# Mutating a minibinder against the protease Prp

The target is the ribosomal processing cysteine protease Prp from Clostridia.

Target sequence: MTRITLFRSRSHAIGFEAEGHTGYAEEGSDIVCAAISALTQGAVIGLKEVIGLEIALDISDGYMYCMLPKKISAAQQHDAELILNTMAASIASLAETNGDYIKLTDREV

Starting binder sequence: SSSLFDEVARRLYETFGDEDAPAIDAAFRFQIDALARVPGEPVAARYIARVEELRRELRRRFPEGFRGDDQ

Predicted structure:
């Protein structure tokens, strides 16, 4: 199972953490794991390259951590929330048909 | 700074192969479709354009995963 936690501050999405492997299939042929990796990496690219934020990012085998910088403009925060909430909605949709392999939760921090 | 292609391609190459590439592309498409439902957000259009570049690179790097799609 892969566990994705969406971090919130005063209901605003501010980052996420993904940990564990889906266990759907062997590595190199795990399409559920591949889809989660695409959604999470896509969001990081949106934050880092499209908005241009200096995100806190930690990536290792079976783990990804992403957090917005503390000092961003209101416009940057709006755009970042759009990307993070879209990622979360996409993961939630994937989890509807793969719930044994994916768990998405929100956490107020 | 590294390009969009370098960061994503390196991670995809290290973990996934031709068999996974269609699922990666479908996830990107799902994200594009979700963004397209949010009108009046300039960042959505810019992000969609970047994700479309990822999809083109994915097809270039894993051609055997998309062999039937070039019709």
């Amino acid at each position: 199972m892969t566990r994705i936690t969406l971090f919130r501050s005063r209901s605003h999405a501010i980052g996420f953490e993904a940990e564990g492997h889906t266990g759907y299939a062997e590595e190199g042929s795990d399409i559920v794991c591949a889809a989660i990796s695409a959604l999470t990496q896509g969001a990081v690219i949106g934050l880092k390259e499209v908005i241009g934020l200096e995100i806190a990012l930690d990536i290792s085998d079976g783990y990804m951590y992403c957090m917005l910088p503390k000092k961003i403009s209101a416009a940057q925060q709006h755009d970042a929330e759009l990307i993070l909430n879209t990622m979360a909605a996409s993961i939630a949709s994937l989890a509807e048909t793969n719930g044994d392999y994916i768990k998405l939760t929100d956490r107020e921090v | 700074s590294s390009s969009l292609f370098d960061e994503v391609a390196r991670r995809l190459y290290e973990t996934f192969g031709d068999e996974d590439a269609p699922a990666i592309d479908a996830a990107f498409r799902f994200q594009i479709d979700a963004l397209a439902r949010v009108p009046g957000e300039p960042v959505a259009a810019r992000y969609i354009a970047r994700v479309e570049e990822l999809r083109r690179e994915l097809r270039r790097r894993f051609p055997e995963g998309f062999r039937g799609d070039d019709q």

Every structure and change in binding described here is predicted, not measured.

## 1. E41R

Binder loop residue E41 hydrogen-bonds to target H78 and rests against H78 and L82, near the similarly charged D79. The predicted verdict on E41R is greatly improved binding, so this design becomes the reference, the one we build on and compare against.

Arginine keeps those contacts, adding a hydrogen bond to the H78 backbone and a salt bridge with D79. Turning repulsion into attraction probably explains the gain in this background.

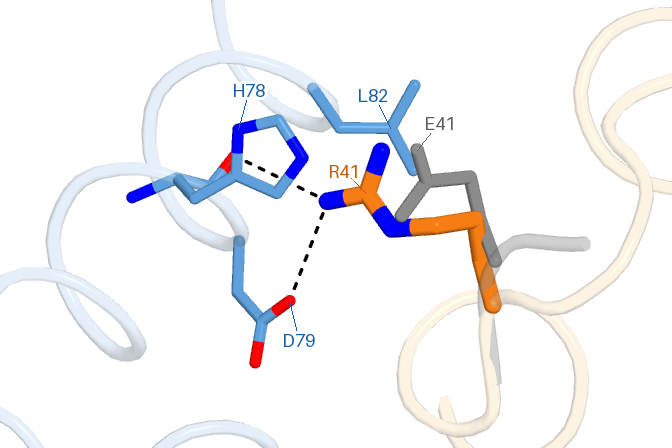
E41R, with the old side chain in gray, the new in orange, and target H78, D79 and L82 in blue. Only one of the repeated predictions is pictured each time, with dashes for its possible hydrogen bonds; the description keeps to bonds found in a majority of the models.

## 2. S3T, F5Y, V8A, V43L

Binder S3 and F5 graze target E49, V8 in helix 1 meets target Q41 and I45, and V43 in helix 3 meets target I51 and D79. Note that these mutations sharply weaken predicted affinity.

No reliable pose emerges. Shrinking one valine or enlarging the other may spoil the fit, but we cannot separate the effects.

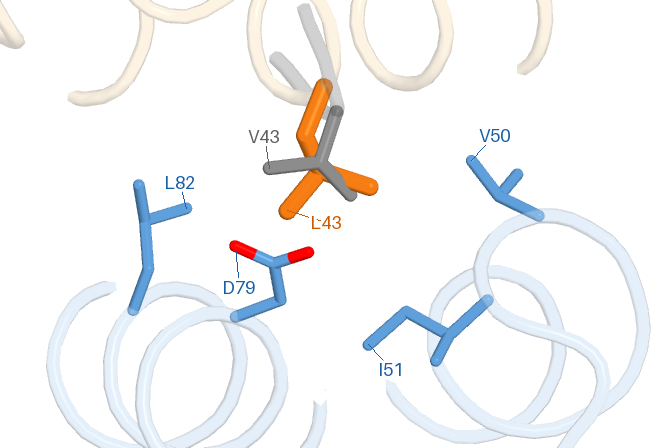
V43L beside target V50, I51, D79 and L82.

## 3. R11Q, F16P, E19D, A23G

Binder R11 contacts target I59, and loop residue F16 covers target C33, A34 and S37. Binder A23 meets target I31, which binder E19 only brushes. For predicted binding, this set is unfavorable.

Q11 still reaches I59, but P16 has no stable contact and G23 almost none. Lost nonpolar packing is a plausible cause, as is the effect of proline and glycine on the backbone.

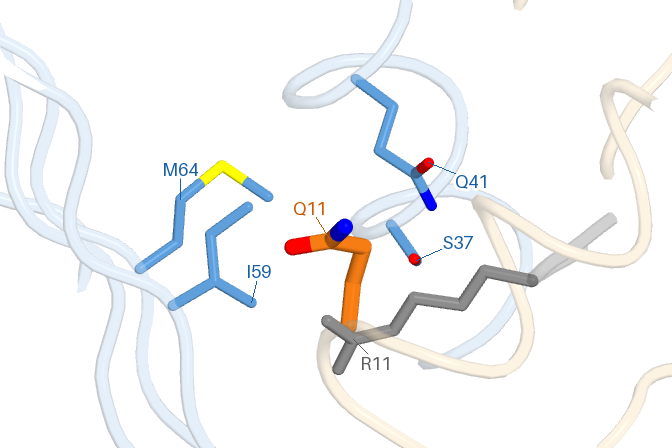
R11Q near target S37, Q41 and I59, with the old binder superimposed on the new pose.

## 4. Y47L

Y47, in binder helix 3, lies against target G42, G46, V50 and I83 and hydrogen-bonds to the G42 backbone. The verdict on Y47L is greatly reduced binding in the prediction.

Leucine loses G42 but keeps the other neighbors. Farther away, binder D20 releases target S29 and D30, and binder I24 leaves target A38. This suggests that, in this background, the whole binder sits less well.

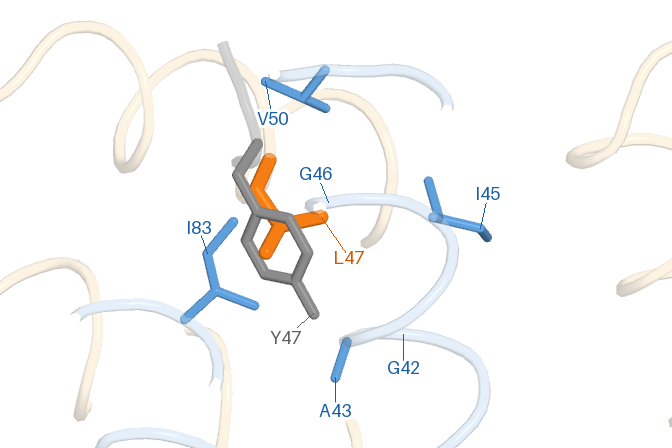
Y47L among target G42, G46, V50 and I83.

## 5. S3T, R11A, R41M, Y47W

Binder S3 skims target E49, R11 touches target I59, R41 pairs with target D79, and Y47 covers target G42 and G46. Together, the mutations weaken predicted affinity severely.

The binder cannot be placed with confidence. Methionine cannot form the salt bridge and tryptophan may be too bulky, though neither is tested alone.

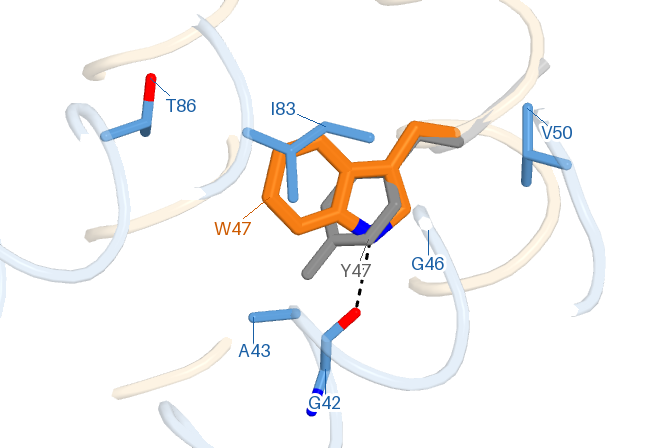
Y47W with target G42, G46, V50, I83 and T86.

## 6. R11Q, R41N, V43H, Y47T

On the target, I59 meets binder R11, D79 meets binder R41 and V43, and G42 and G46 lie beneath binder Y47. The computed effect of replacing all four is strongly unfavorable.

Again there is no dependable pose. Polar replacements at binder positions 43 and 47 may suit this largely nonpolar patch poorly.

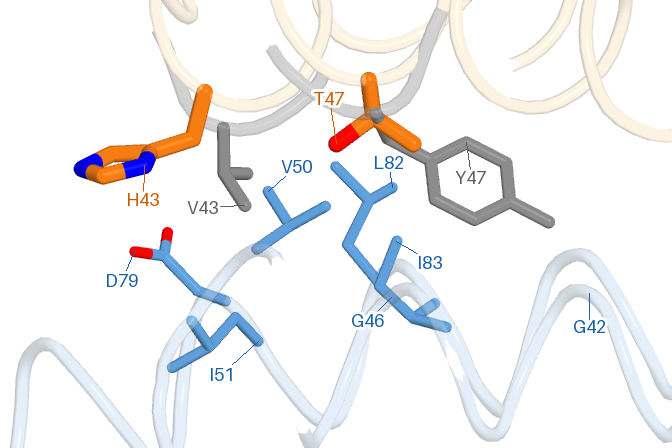
Y47T and V43H, overlaid on the earlier design's pose, near target G42, I51, D79 and I83.

## 7. D20E, A34L

In binder helix 2, D20 touches target G28, S29 and A34 and hydrogen-bonds to the D30 backbone. The binder's own A34 hardly reaches target T86. The predicted verdict is improved binding, and this becomes the reference.

E20 hydrogen-bonds to the backbone of target G28, S29 and D30, L34 settles against target T86, and binder E19 gains a hydrogen bond to target S29. Both longer side chains appear to close gaps, so either could be responsible.

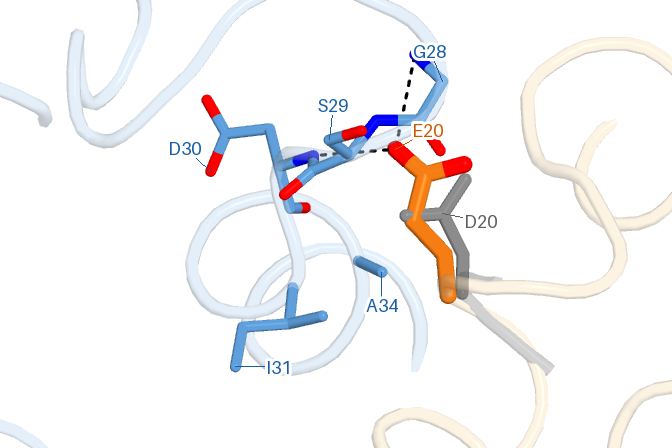
D20E beside target G28, S29, D30, I31 and A34.

## 8. L12M, A23W

Binder L12, in helix 1, rests on target S37 and Q41, while binder A23 meets target I31. Note that this pair weakens predicted affinity.

M12 shifts to target A38, W23 finds no new partner, and binder E19 loses its hydrogen bond to target S29. Tryptophan may crowd the neighboring loop, or methionine may fit less well than leucine.

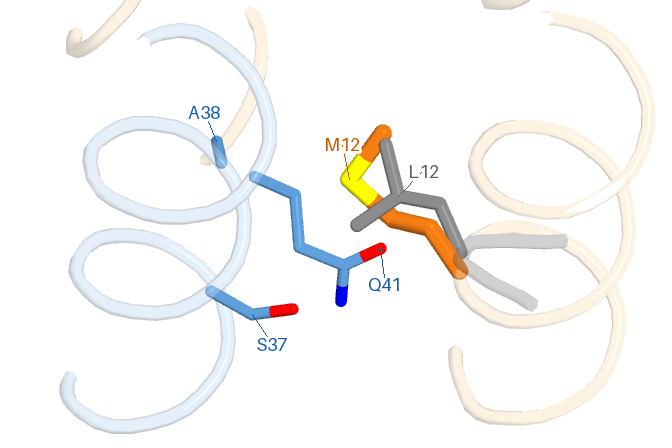
L12M with target S37, A38 and Q41.

## 9. L4V, E19N, R41N, R46I

Binder L4 contacts target K48 and E49, E19 bonds to target S29, R41 engages target H78, D79 and L82, and R46 leans on target V50. The set has essentially no effect on predicted binding and is not kept.

N41 gives up the salt bridge, while V4 meets target V44, I45 and K48, N19 bonds to the target G28 backbone, and I46 retains V50. Gains may offset losses, or the bridge may matter less here.

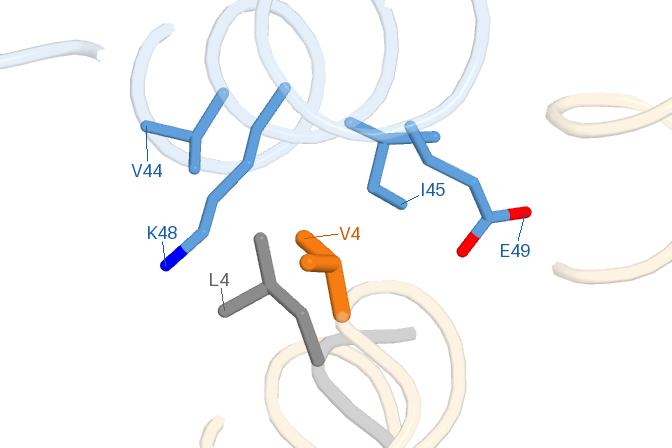
L4V near target V44, I45, K48 and E49.

## 10. E19L

Binder loop residue E19 touches and hydrogen-bonds to target S29. The verdict on E19L is roughly unchanged predicted binding, so the reference stands.

Leucine only grazes the target. The lost hydrogen bond seems worth little, perhaps because water competes for it.

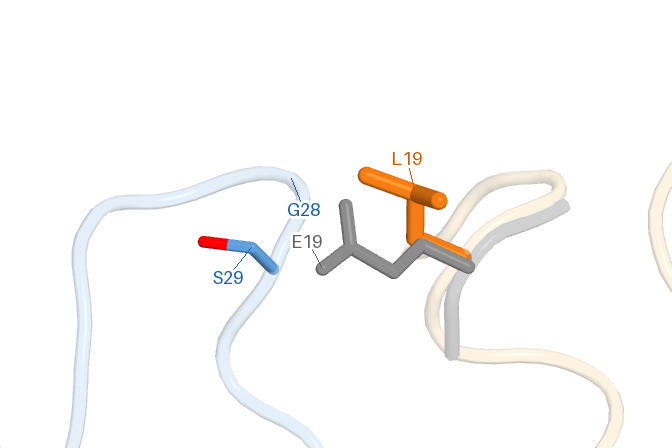
E19L beside target G28 and S29.

## 11. R11Y, Y47Q

Binder R11 lies against target I59, and binder Y47 against target G42, G46 and I83. These mutations leave predicted affinity about as it is and are not carried forward.

Y11 moves to target Q41. Q47 preserves the G42 backbone hydrogen bond and the I83 contact, which may let it stand in for tyrosine.

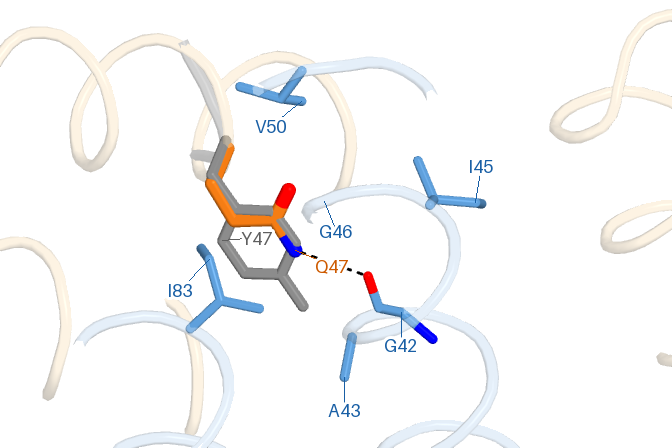
Y47Q among target G42, G46, V50 and I83.

## 12. I24L, Q31I, R41E, Y47F

In binder helix 2, I24 contacts target A34 and A38, and Q31 contacts target L39 and T86. Binder R41 and Y47 bond to target D79 and G42, respectively. The computed effect is about neutral, and the reference stays.

L24 keeps both alanines and binder I31 keeps L39. F47 covers target G42, G46, V50 and I83 without a hydrogen bond, suggesting that the hydroxyl is dispensable. E41 again sits near a like charge, and the contacts do not explain why this is now tolerated.

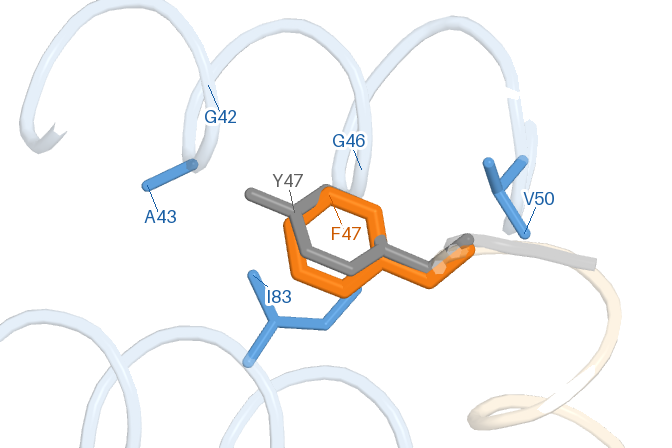
Y47F with target G42, G46, V50 and I83.

## 13. E20V, Y47A

Binder E20 grips the backbone of target G28, S29 and D30, while binder Y47 spans target G42, G46 and I83. The predicted verdict is reduced binding.

V20 retains some packing but cannot make those hydrogen bonds, and A47 scarcely reaches the target. Either loss could account for the decline.

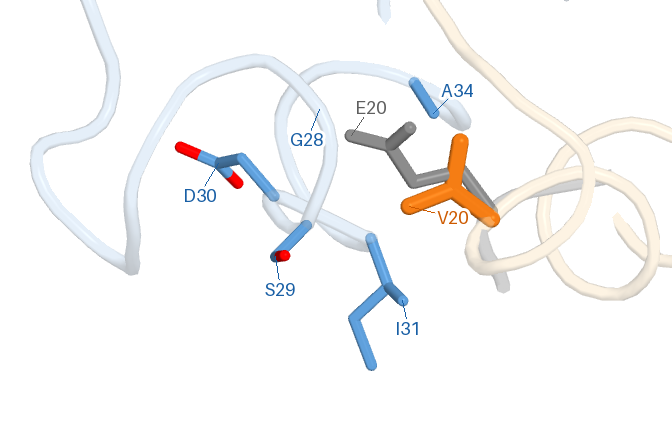
E20V beside target G28, S29, D30, I31 and A34.

## 14. I24L, V43Y

Binder I24 sits on target A34 and A38, and binder V43 on target I51 and D79. Note that this pair greatly weakens predicted affinity.

L24 holds the same partners. Y43 adds target V50 and I83, but binder Y47 loses I83, and contacts fall away in both other helices. Since design 12 tolerates I24L, crowding by tyrosine is the likelier cause.

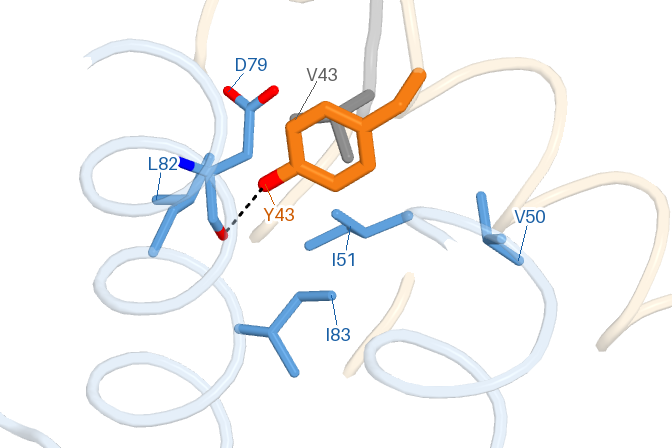
V43Y among target V50, I51, D79, L82 and I83.

## 15. L4A, E7Q

In binder helix 1, L4 touches target K48 and E49, bonding to E49 through its backbone. Binder E7 has no lasting contact. For predicted binding the pair is favorable, and it becomes the reference.

A4 keeps K48 and the backbone bond, Q7 brushes K48, and binder R11 gains target Q41. A smaller side chain or one less negative charge may help the helix settle, but the contacts offer no clear explanation.

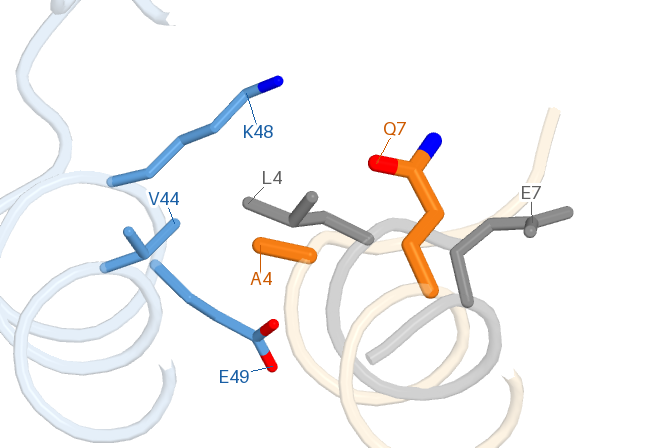
L4A and E7Q near target V44, K48 and E49.

## 16. F30L

F30, in binder helix 2, lies across target S90 and S93. The verdict on F30L is little change in predicted binding, so phenylalanine stays.

Leucine keeps only S90, which binder L34 now also reaches. These small polar residues apparently do not require an aromatic partner.

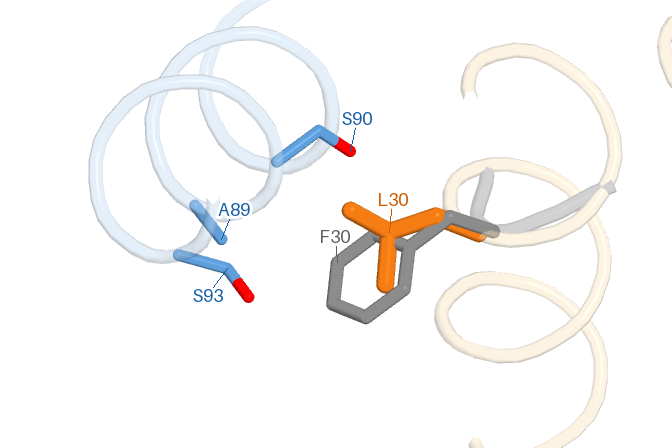
F30L with target A89, S90 and S93.

## 17. Y13V, F16Y, V38H, Y47L

Binder Y13 has no steady partner, F16 covers target C33, A34 and S37, loop residue V38 meets target L82, and Y47 bonds to target G42. Together, these mutations improve predicted affinity and give a new reference.

Y16 adds a hydrogen bond to S37, H38 keeps L82, and V13 stays off the interface. L47 contacts target I45, G46, V50 and I83, while binder Q31 gains a bond to the target L39 backbone. Y47L alone is very costly in design 4, so its effect seems to depend on the surrounding sequence. The new hydrogen bonds may compensate, but no single mutation can take the credit.

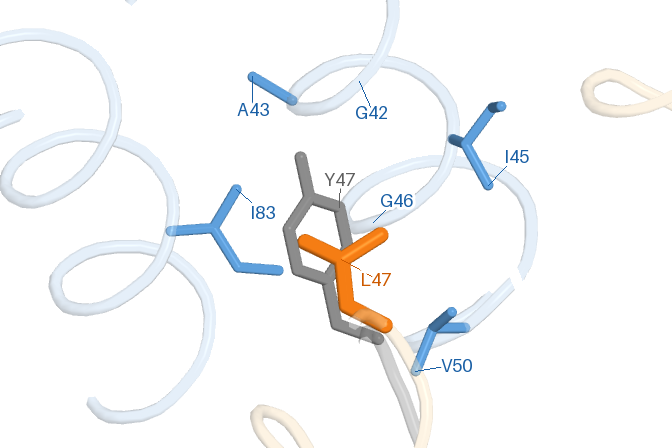
Y47L among target G42, I45, G46, V50 and I83.

## 18. R50K

R50, in binder helix 3, rests on target I45 and forms a salt bridge with target E49. R50K has no appreciable effect on predicted binding and is not kept.

Lysine reproduces both interactions, suggesting that a positive charge on a long, flexible chain is enough.

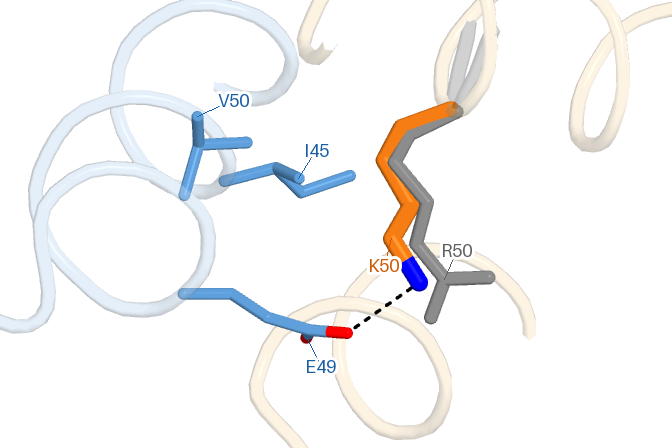
R50K beside target I45, E49 and V50.

## 19. L12A, L54V

Binder L12 now only skims target S37 and Q41, while L54 in helix 3 contacts target I45. The predicted verdict is greatly reduced binding.

A12 loses touch with the target, V54 hardly reaches I45, and binder R11 releases target Q41 and I59. The leucines may support the binder's helices as well as the interface, although their roles are not separated here.

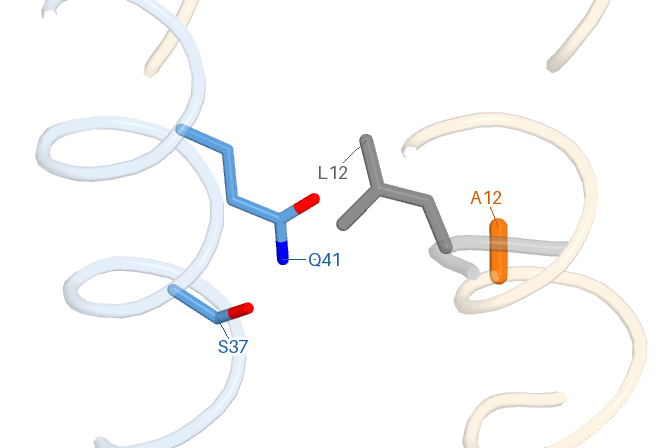
L12A near target S37 and Q41.

## What Prp wants from a binder

Design 17 is the best overall, with far better predicted binding than the start. It carries L4A, E7Q, Y13V, F16Y, D20E, A34L, V38H, E41R and Y47L.

Final binder sequence: SSSAFDQVARRLVETYGDEEAPAIDAAFRFQIDLLARHPGRPVAARLIARVEELRRELRRRFPEGFRGDDQ

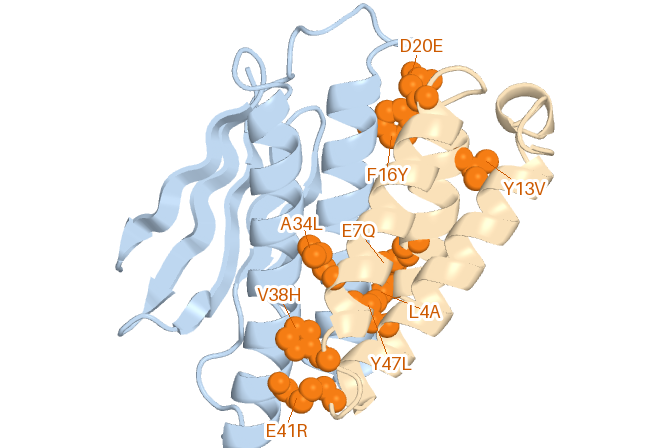
The final complex, with the target in pale blue, the binder in pale orange, and side chains that differ from the start as orange spheres.

The predictions favor a largely nonpolar binder face against the target's helices. Binder V8 and L54 cover target I45. Binder A23, I24, A27 and F28 follow the target helix from I31 to L39, binder L34 and L35 meet target T86, and binder V43 and L47 meet target I83.

Around this face, they favor polar side chains with enough reach: glutamate at 20 for the target's loop backbone, tyrosine at 16 for target S37, and arginine or lysine at 50 for target E49. Arginine at 41, opposite target D79, is the only isolated gain, although some combinations tolerate its loss. Positions 19 and 30 accept leucine, and position 4 can be small. Position 47 accommodates tyrosine, phenylalanine, glutamine or leucine, depending on the background.

The predictions disfavor enlarging V43, moving A23 to glycine or tryptophan, putting proline at 16, shortening L12 and L54 together, and placing alanine, threonine or tryptophan at 47. Each of these warnings comes from combined mutations, so the individual costs remain uncertain.